Scientist: Which surface of the target, a DUF3887 domain-containing protein, does this minibinder cover? Here are the sequences.

Target: MKYLILLFTCFTIQYGVAQDASTYESTTKTFLENFNAQDVNAIFEMYTLEMQESMTKEGVSNFINGCYGQFGNMKNITFVETAEGVYSYKVTFDKATLGMDLQLNADGKISTIQFQEL

Starting binder: MLFEKKIIATITPKGDKELIARLKAVNERKVREYAPEEEKEKYLKLLDKYFKKVEEEGGLQESEELN

In silico complex, binder last:
């Protein structure tokens, strides 16, 4: 009984590969720069290969250019919290403030990104 | 204040159920912590519906209720 509990405790130390906060900081800066430049190719290349296979550059272009037209430039990306391996931010644009949830893979590529109205 | 009134778009790989579940859990926790009490059940139901679509279709999923 005790030995099973101790073994279980040893196995709970770590799962998965997490990126550190500095990589998230540099990635959000690069995303903001690419968004403000409307550089769809650069944004697409920030995604994992799995994400790239799930969508098209045309779809990304429509989304990015649509957001740029509706909200303007991104002015600021402020870290709020991290939970469940996901980093949450507040993103201030010229015309709105949105929420953004982000996860990076082991290579520092975007494995998921979500924007929300606050 | 991180109350998420409406998801605008989610971009995630199709079939990555664990990642989708983690993102859903993050969204649900924010609703439970920050949404007005009388709206929590409404937003949790909307999240369930939205994330079923994300899991089934993947890629770039925009909210159809944005208009």
């Amino acid at each position: 009984m005790k030995y099973l509990i101790l073994l279980f405790t040893c196995f709970t130390i770590q799962y998965g590969v997490a990126q550190d906060a500095s990589t998230y900081e540099s990635t959000t800066k690069t995303f903001l720069e690419n968004f403000n430049a409307q550089d769809v190719n650069a944004i697409f290349e920030m995604y994992t290969l799995e994400m790239q296979e799930s969508m098209t550059k045309e779809g990304v272009s429509n989304f990015i250019n649509g957001c740029y037209g509706q909200f303007g430039n991104m002015k600021n990306i402020t870290f709020v919290e991290t939970a469940e391996g996901v980093y949450s931010y507040k993103v201030t644009f010229d015309k709105a403030t949105l929420g953004m949830d982000l996860q990076l893979n082991a290579d520092g590529k975007i494995s998921t990104i979500q924007f929300q109205e606050l | 204040m991180l109350f998420e009134k409406k998801i605008i778009a989610t971009i995630t790989p199709k079939g990555d159920k664990e990642l989708i579940a983690r993102l859903k859990a993050v969204n649900e926790r924010k609703v439970r912590e920050y949404a007005p009490e009388e709206e929590k059940e409404k937003y949790l139901k909307l999240l369930d519906k939205y994330f079923k679509k994300v899991e089934e279709e993947g890629g770039l999923q925009e909210s159809e209720e944005l208009n």

Colleague: It covers the edge and face of a beta sheet, along with parts of the neighbouring helices. A binder strand pairs with the target strand carrying Ile113 and Phe115, while the binder's first helix lies across the sheet. All the structures and outcomes we discuss are computed predictions, not measurements.

Scientist: Each step is compared with the baseline, the best design so far. What does the binder replacement Ile7→Tyr do to predicted affinity?

Colleague: It falls sharply. Ile7 sits in the loop just before the binder's first strand, resting against target Gln114. Tyrosine gives no reliable model of the complex, so poor accommodation of its ring is only a guess.

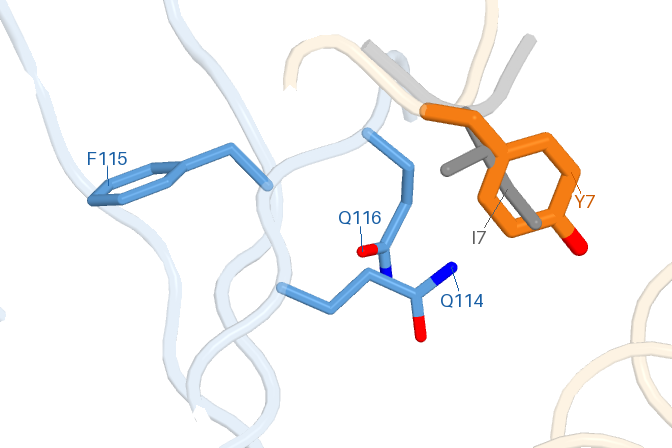
Ile7→Tyr is shown with the old side chain in gray, the new one in orange, and target Gln114, Phe115 and Gln116 in blue. Only one of the repeated predictions is pictured each time, with dashes for its possible hydrogen bonds; the text counts only contacts that most of the models share.

Scientist: How does Leu23→Tyr, in the first helix, change affinity?

Colleague: It probably lowers it, by the prediction. Leu23 lies against target Asp101 and Gln114. Tyrosine may be too bulky between helix and sheet, but this variant's placement is too uncertain to tell.

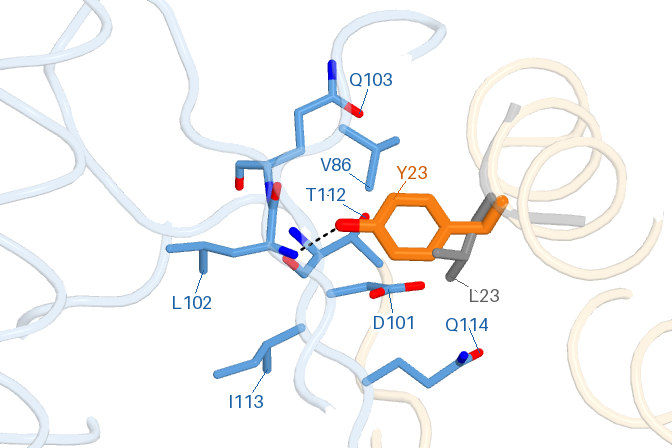
Leu23→Tyr is shown with target Val86, Asp101, Gln103 and Gln114.

Scientist: Is Ile7→Ser harmful or helpful to the complex?

Colleague: Harmful, as modelled. Small, polar serine would offer target Gln114 less surface than isoleucine does. That is an inference, since again no dependable bound arrangement emerges.

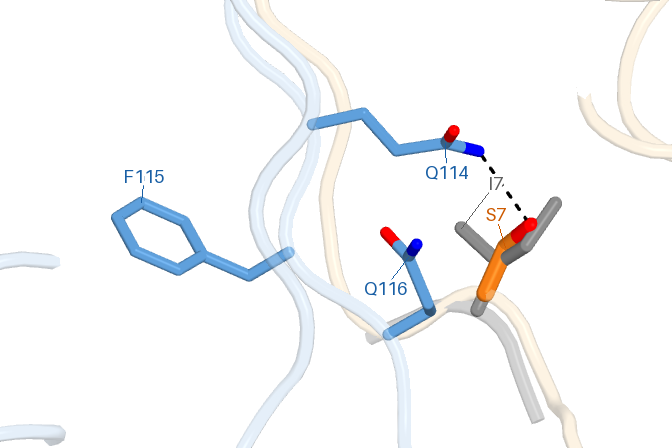
Ile7→Ser appears beside target Gln114, Phe115 and Gln116.

Scientist: Could Arg22→Met cost the binder some of its grip?

Colleague: Yes, the predicted grip loosens. From the first helix, Arg22 hydrogen-bonds to target Gln103 and the backbone of target Glu84. Methionine cannot donate those bonds and touches target Gly85 instead. Binder Lys5 also loses its backbone bond to target Glu117, so the cost may extend beyond the helix.

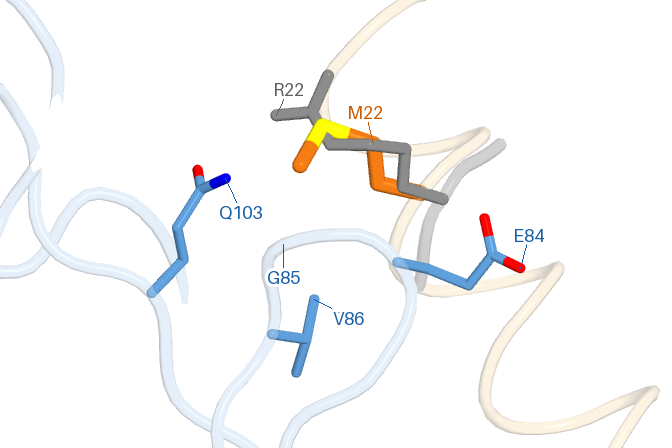
Arg22→Met is drawn with target Glu84, Gly85, Val86 and Gln103.

Scientist: Would Leu19→Lys tighten or loosen the grip?

Colleague: It is predicted to tighten it greatly, and this becomes the baseline. Leu19, in the first helix, lies against a polar patch of target Gln103, Ser111 and Thr112. Lysine still contacts Gln103 and Ser111, adding a backbone hydrogen bond to the former and a hydrogen bond to the latter. Its long carbon stem and charged tip seem to suit this patch. Nearby, binder Thr12 and Val26 gain contacts with target Thr112 and Ala83, respectively, although binder Arg22 loses its hydrogen bonds.

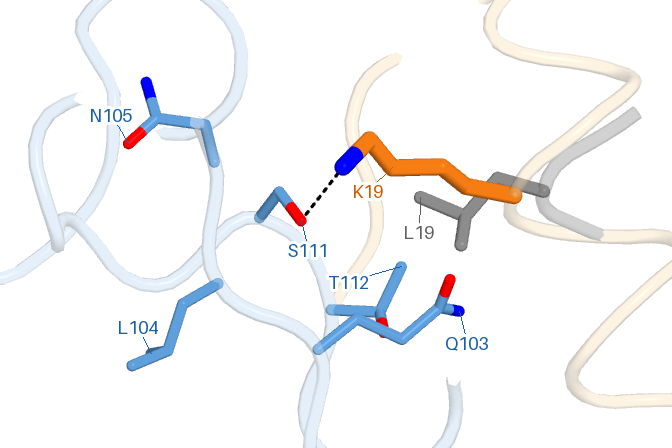
Leu19→Lys is shown with target Gln103, Asn105, Ser111 and Thr112.

Scientist: With Lys19 in place, what happens to predicted affinity after Glu4→Met?

Colleague: It holds steady, and the baseline keeps Glu4. This loop residue hydrogen-bonds to target Gln116 but sits near target Asp101, another negative charge. Methionine stays against Gln116 while removing both the bond and the repulsion, which may cancel out.

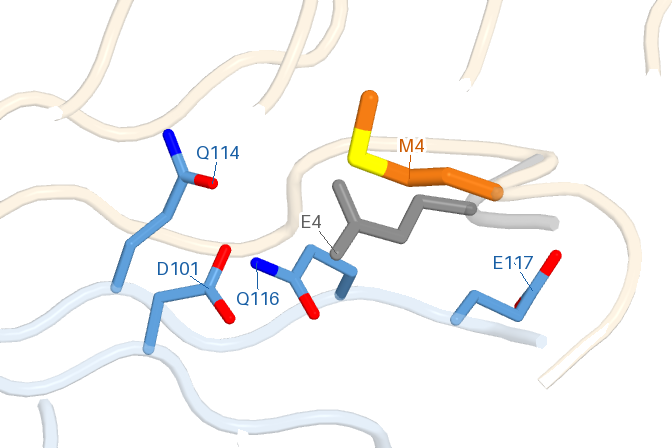
Glu4→Met appears with target Asp101, Gln114, Gln116 and Glu117.

Scientist: How does Pro13→Met affect affinity?

Colleague: It is expected to lower it. Pro13, in the loop after the first strand, meets Glu50 and Met51 on a target helix. Methionine meets them too, but neighbouring binder Lys14 loses its backbone hydrogen bond to target Ser54. The longer side chain may displace the loop, outweighing contacts gained elsewhere.

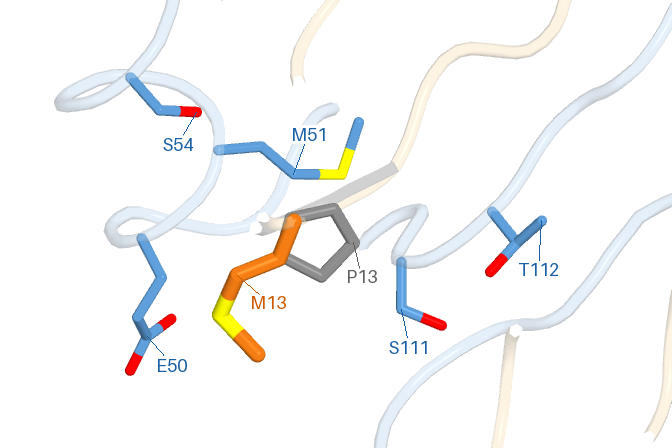
Pro13→Met is drawn beside target Glu50, Met51 and Ser54.

Scientist: Does Ile7→Leu help or harm the complex?

Colleague: It harms it badly in the prediction. Leucine still touches target Gln114, but binder Glu4 loses its hold on target Gln116. These side chains are isomers, so shape seems to matter. Isoleucine branches next to the backbone, which favors an extended chain, and leucine, serine and tyrosine all lack that branch.

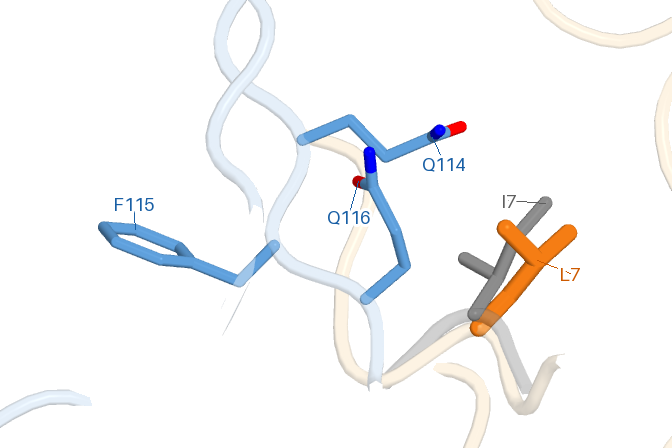
Ile7→Leu is shown with target Gln114, Phe115 and Gln116.

Scientist: Could Leu23→Ser cost some grip?

Colleague: Yes, the computed grip loosens a great deal. Serine hydrogen-bonds to target Gln114 but gives up leucine's close fit against that residue and target Asp101. The new bond apparently cannot make up for the space left under the helix.

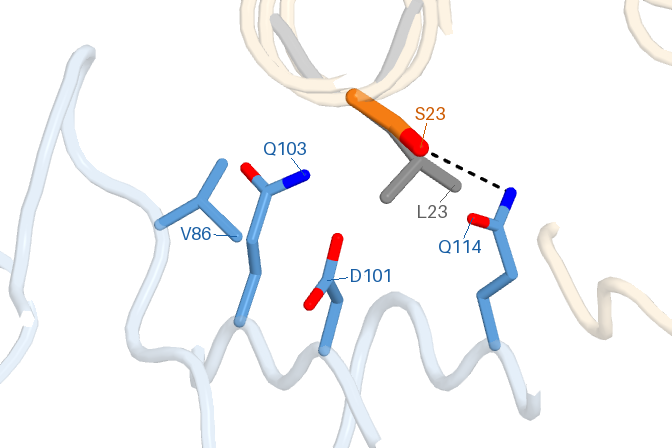
Leu23→Ser appears with target Val86, Asp101, Gln103 and Gln114.

Scientist: Would Lys30→Arg make the grip tighter or looser?

Colleague: Tighter, as predicted, so Arg30 joins Lys19 in the baseline. At this first-helix position, both side chains hydrogen-bond to target Ser88 and form a salt bridge with target Asp101. Arginine's broad, flat charged group may reach them with better geometry, though the contacts alone don't explain the gain. Binder Glu4 also leaves Asp101's vicinity, while it and binder Lys5 lose hydrogen bonds.

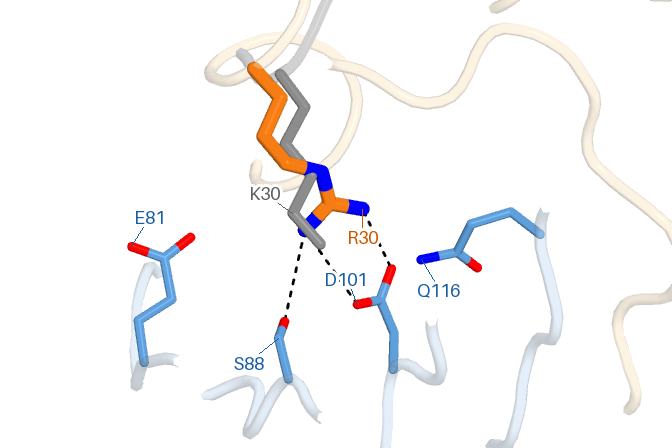
Lys30→Arg is drawn with target Glu81, Ser88, Asp101 and Gln116.

Scientist: Describe the change in predicted affinity from Phe51→Gln, in the binder's second helix.

Colleague: It falls. Phe51 only grazes target Gln114, and glutamine makes no lasting target contact, so the interface explains little. Perhaps the aromatic ring supports the binder's own fold.

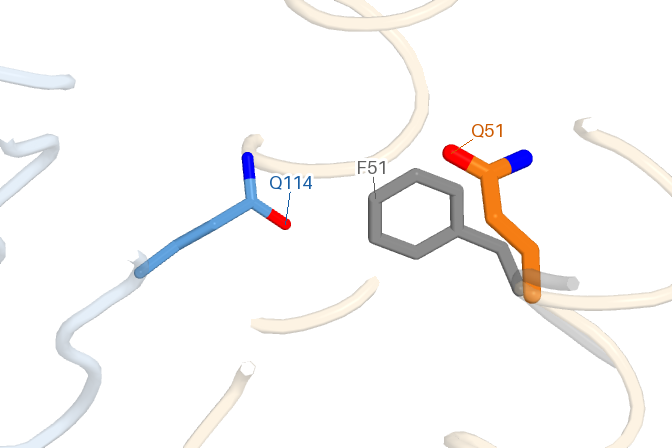
Phe51→Gln is shown with target Gln114.

Scientist: What does Lys5→Thr do to affinity?

Colleague: The prediction leaves it about unchanged, so Lys5 stays. In this baseline, that loop residue merely brushes target Glu117, and threonine finds no consistent partner. Binder Lys19 loses its hydrogen bond to target Ser111 without evident cost.

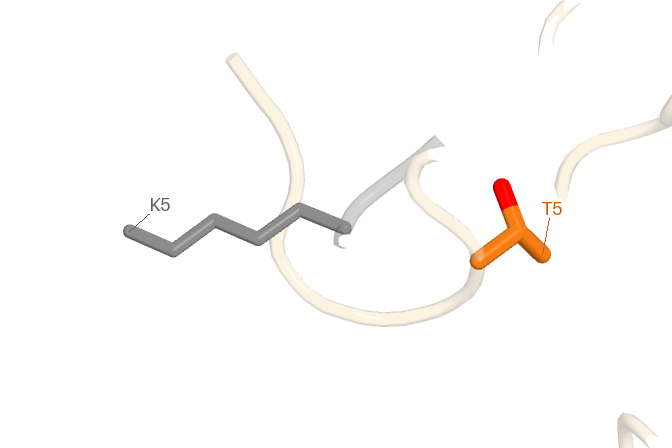
Lys5→Thr is shown with the old binder laid onto the new pose and no target residue close enough to draw.

Scientist: Is Leu23→His helpful or harmful?

Colleague: Harmful to the modelled complex. Histidine keeps contact with target Asp101 and hydrogen-bonds to target Gln103 and Thr112, but loses leucine's contact with target Gln114. Taken with tyrosine and serine, this suggests that a medium-sized aliphatic side chain is worth more here than added hydrogen bonds.

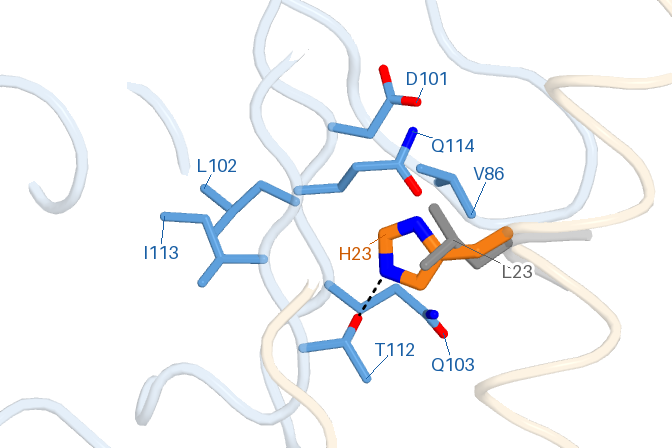
Leu23→His appears with target Asp101, Gln103, Thr112 and Gln114.

Scientist: Might Lys19→Glu cost the binder any grip?

Colleague: Yes, the expected grip weakens. In the current baseline, Lys19 hydrogen-bonds to target Asn105 and the backbone of target Leu104, besides its bonds to target Gln103 and Ser111. Glutamate retains only the Gln103 and Ser111 bonds. Its shorter, negative side chain cannot donate to a backbone carbonyl, which may be why polarity alone falls short.

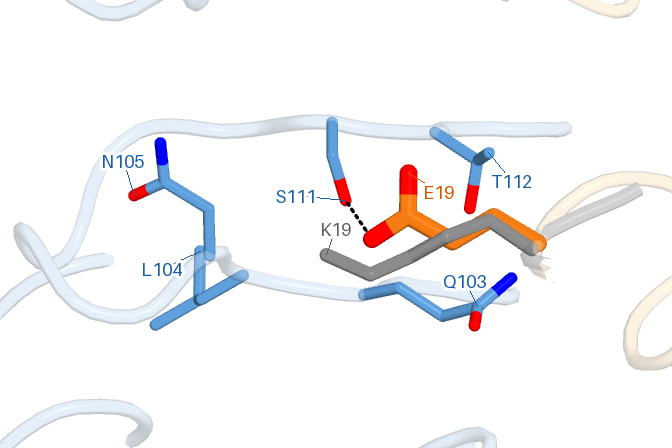
Lys19→Glu is drawn with target Gln103, Leu104, Asn105 and Ser111.

Scientist: Would Ile11→Asn tighten or loosen the grip?

Colleague: Likely neither, by the prediction, and Ile11 stays. From the first strand, it nestles against target Met51, Met55, Phe63 and Ile113. Asparagine loses Phe63 but keeps the others, including the backbone hydrogen bond with Ile113. That pairing may matter more than the side chain. New contacts could also compensate, as binder Ile8 reaches target Phe71 and binder Arg30 forms a salt bridge with target Glu81.

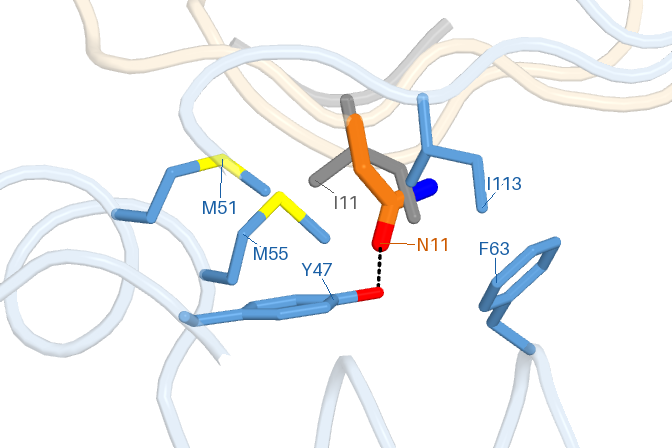
Ile11→Asn is shown with target Met51, Met55, Phe63 and Ile113.

Scientist: How does predicted affinity respond to Pro13→Ala?

Colleague: It rises, and Ala13 enters the baseline. Alanine touches target Glu50 and Met51 just as proline does, so the contacts offer no explanation. Removing proline's ring may let the loop settle. Methionine also removes it yet fares worse, so small size probably matters too.

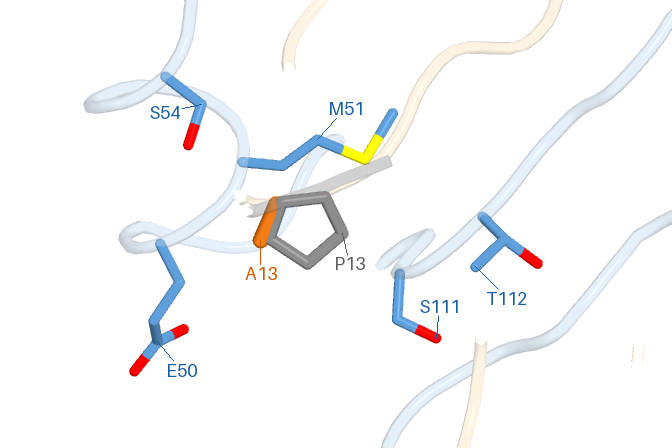
Pro13→Ala appears beside target Glu50, Met51 and Ser54.

Scientist: How does Ile11→Val change affinity?

Colleague: Computed affinity stays about the same, so the replacement is not kept. Valine preserves the contacts with target Met51, Met55 and Ile113, including the backbone pairing, and adds target Tyr47. As with asparagine, the position seems tolerant while the strands stay paired.

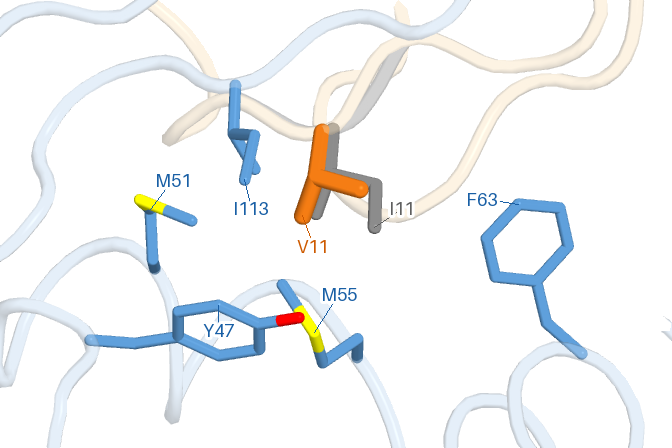
Ile11→Val is drawn with target Tyr47, Met51, Met55 and Ile113.

Scientist: Which design comes out best overall?

Colleague: The one carrying Leu19→Lys, Lys30→Arg and Pro13→Ala. It is predicted to bind far better than the start, with a confidently modelled interface.

Its sequence is: MLFEKKIIATITAKGDKEKIARLKAVNERRVREYAPEEEKEKYLKLLDKYFKKVEEEGGLQESEELN

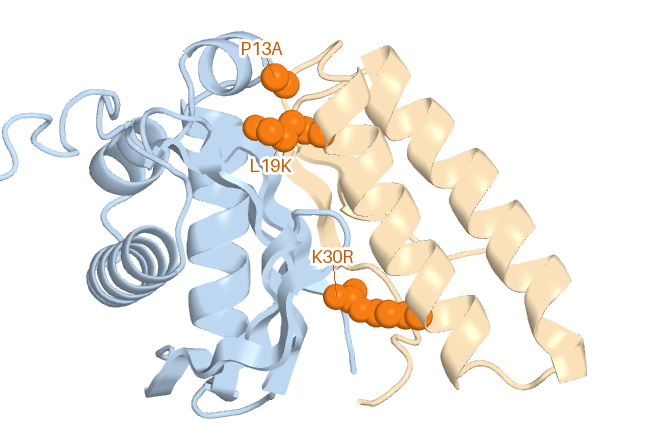
The whole final complex shows the target in pale blue and the binder in pale orange, with binder Ala13, Lys19 and Arg30 as orange spheres.

Scientist: So what does this target want from a binder?

Colleague: The predictions favor an extended segment whose backbone pairs with target Ile113, Phe115 and Glu117. Along it, binder Ile8 covers target Leu98 and Phe115, and binder Ala9 meets target Phe63, though neither is varied here. Binder position 7 favors isoleucine, even over leucine. Position 11 accepts isoleucine, valine or asparagine, and position 13 does best with small alanine.

On the binder's first helix, they favor lysine at 19 for the polar patch around target Gln103 and Ser111, arginine over methionine at 22, leucine at 23 against target Asp101 and Gln114, and arginine at 30 for target Ser88 and Asp101. Binder loop positions 4 and 5 tolerate the replacements tried.

They argue against methionine at binder position 13, an acid at 19, and trading Leu23 for a ring or a small polar group, even when hydrogen bonds appear. They also favor keeping binder Phe51, however little of the target it touches.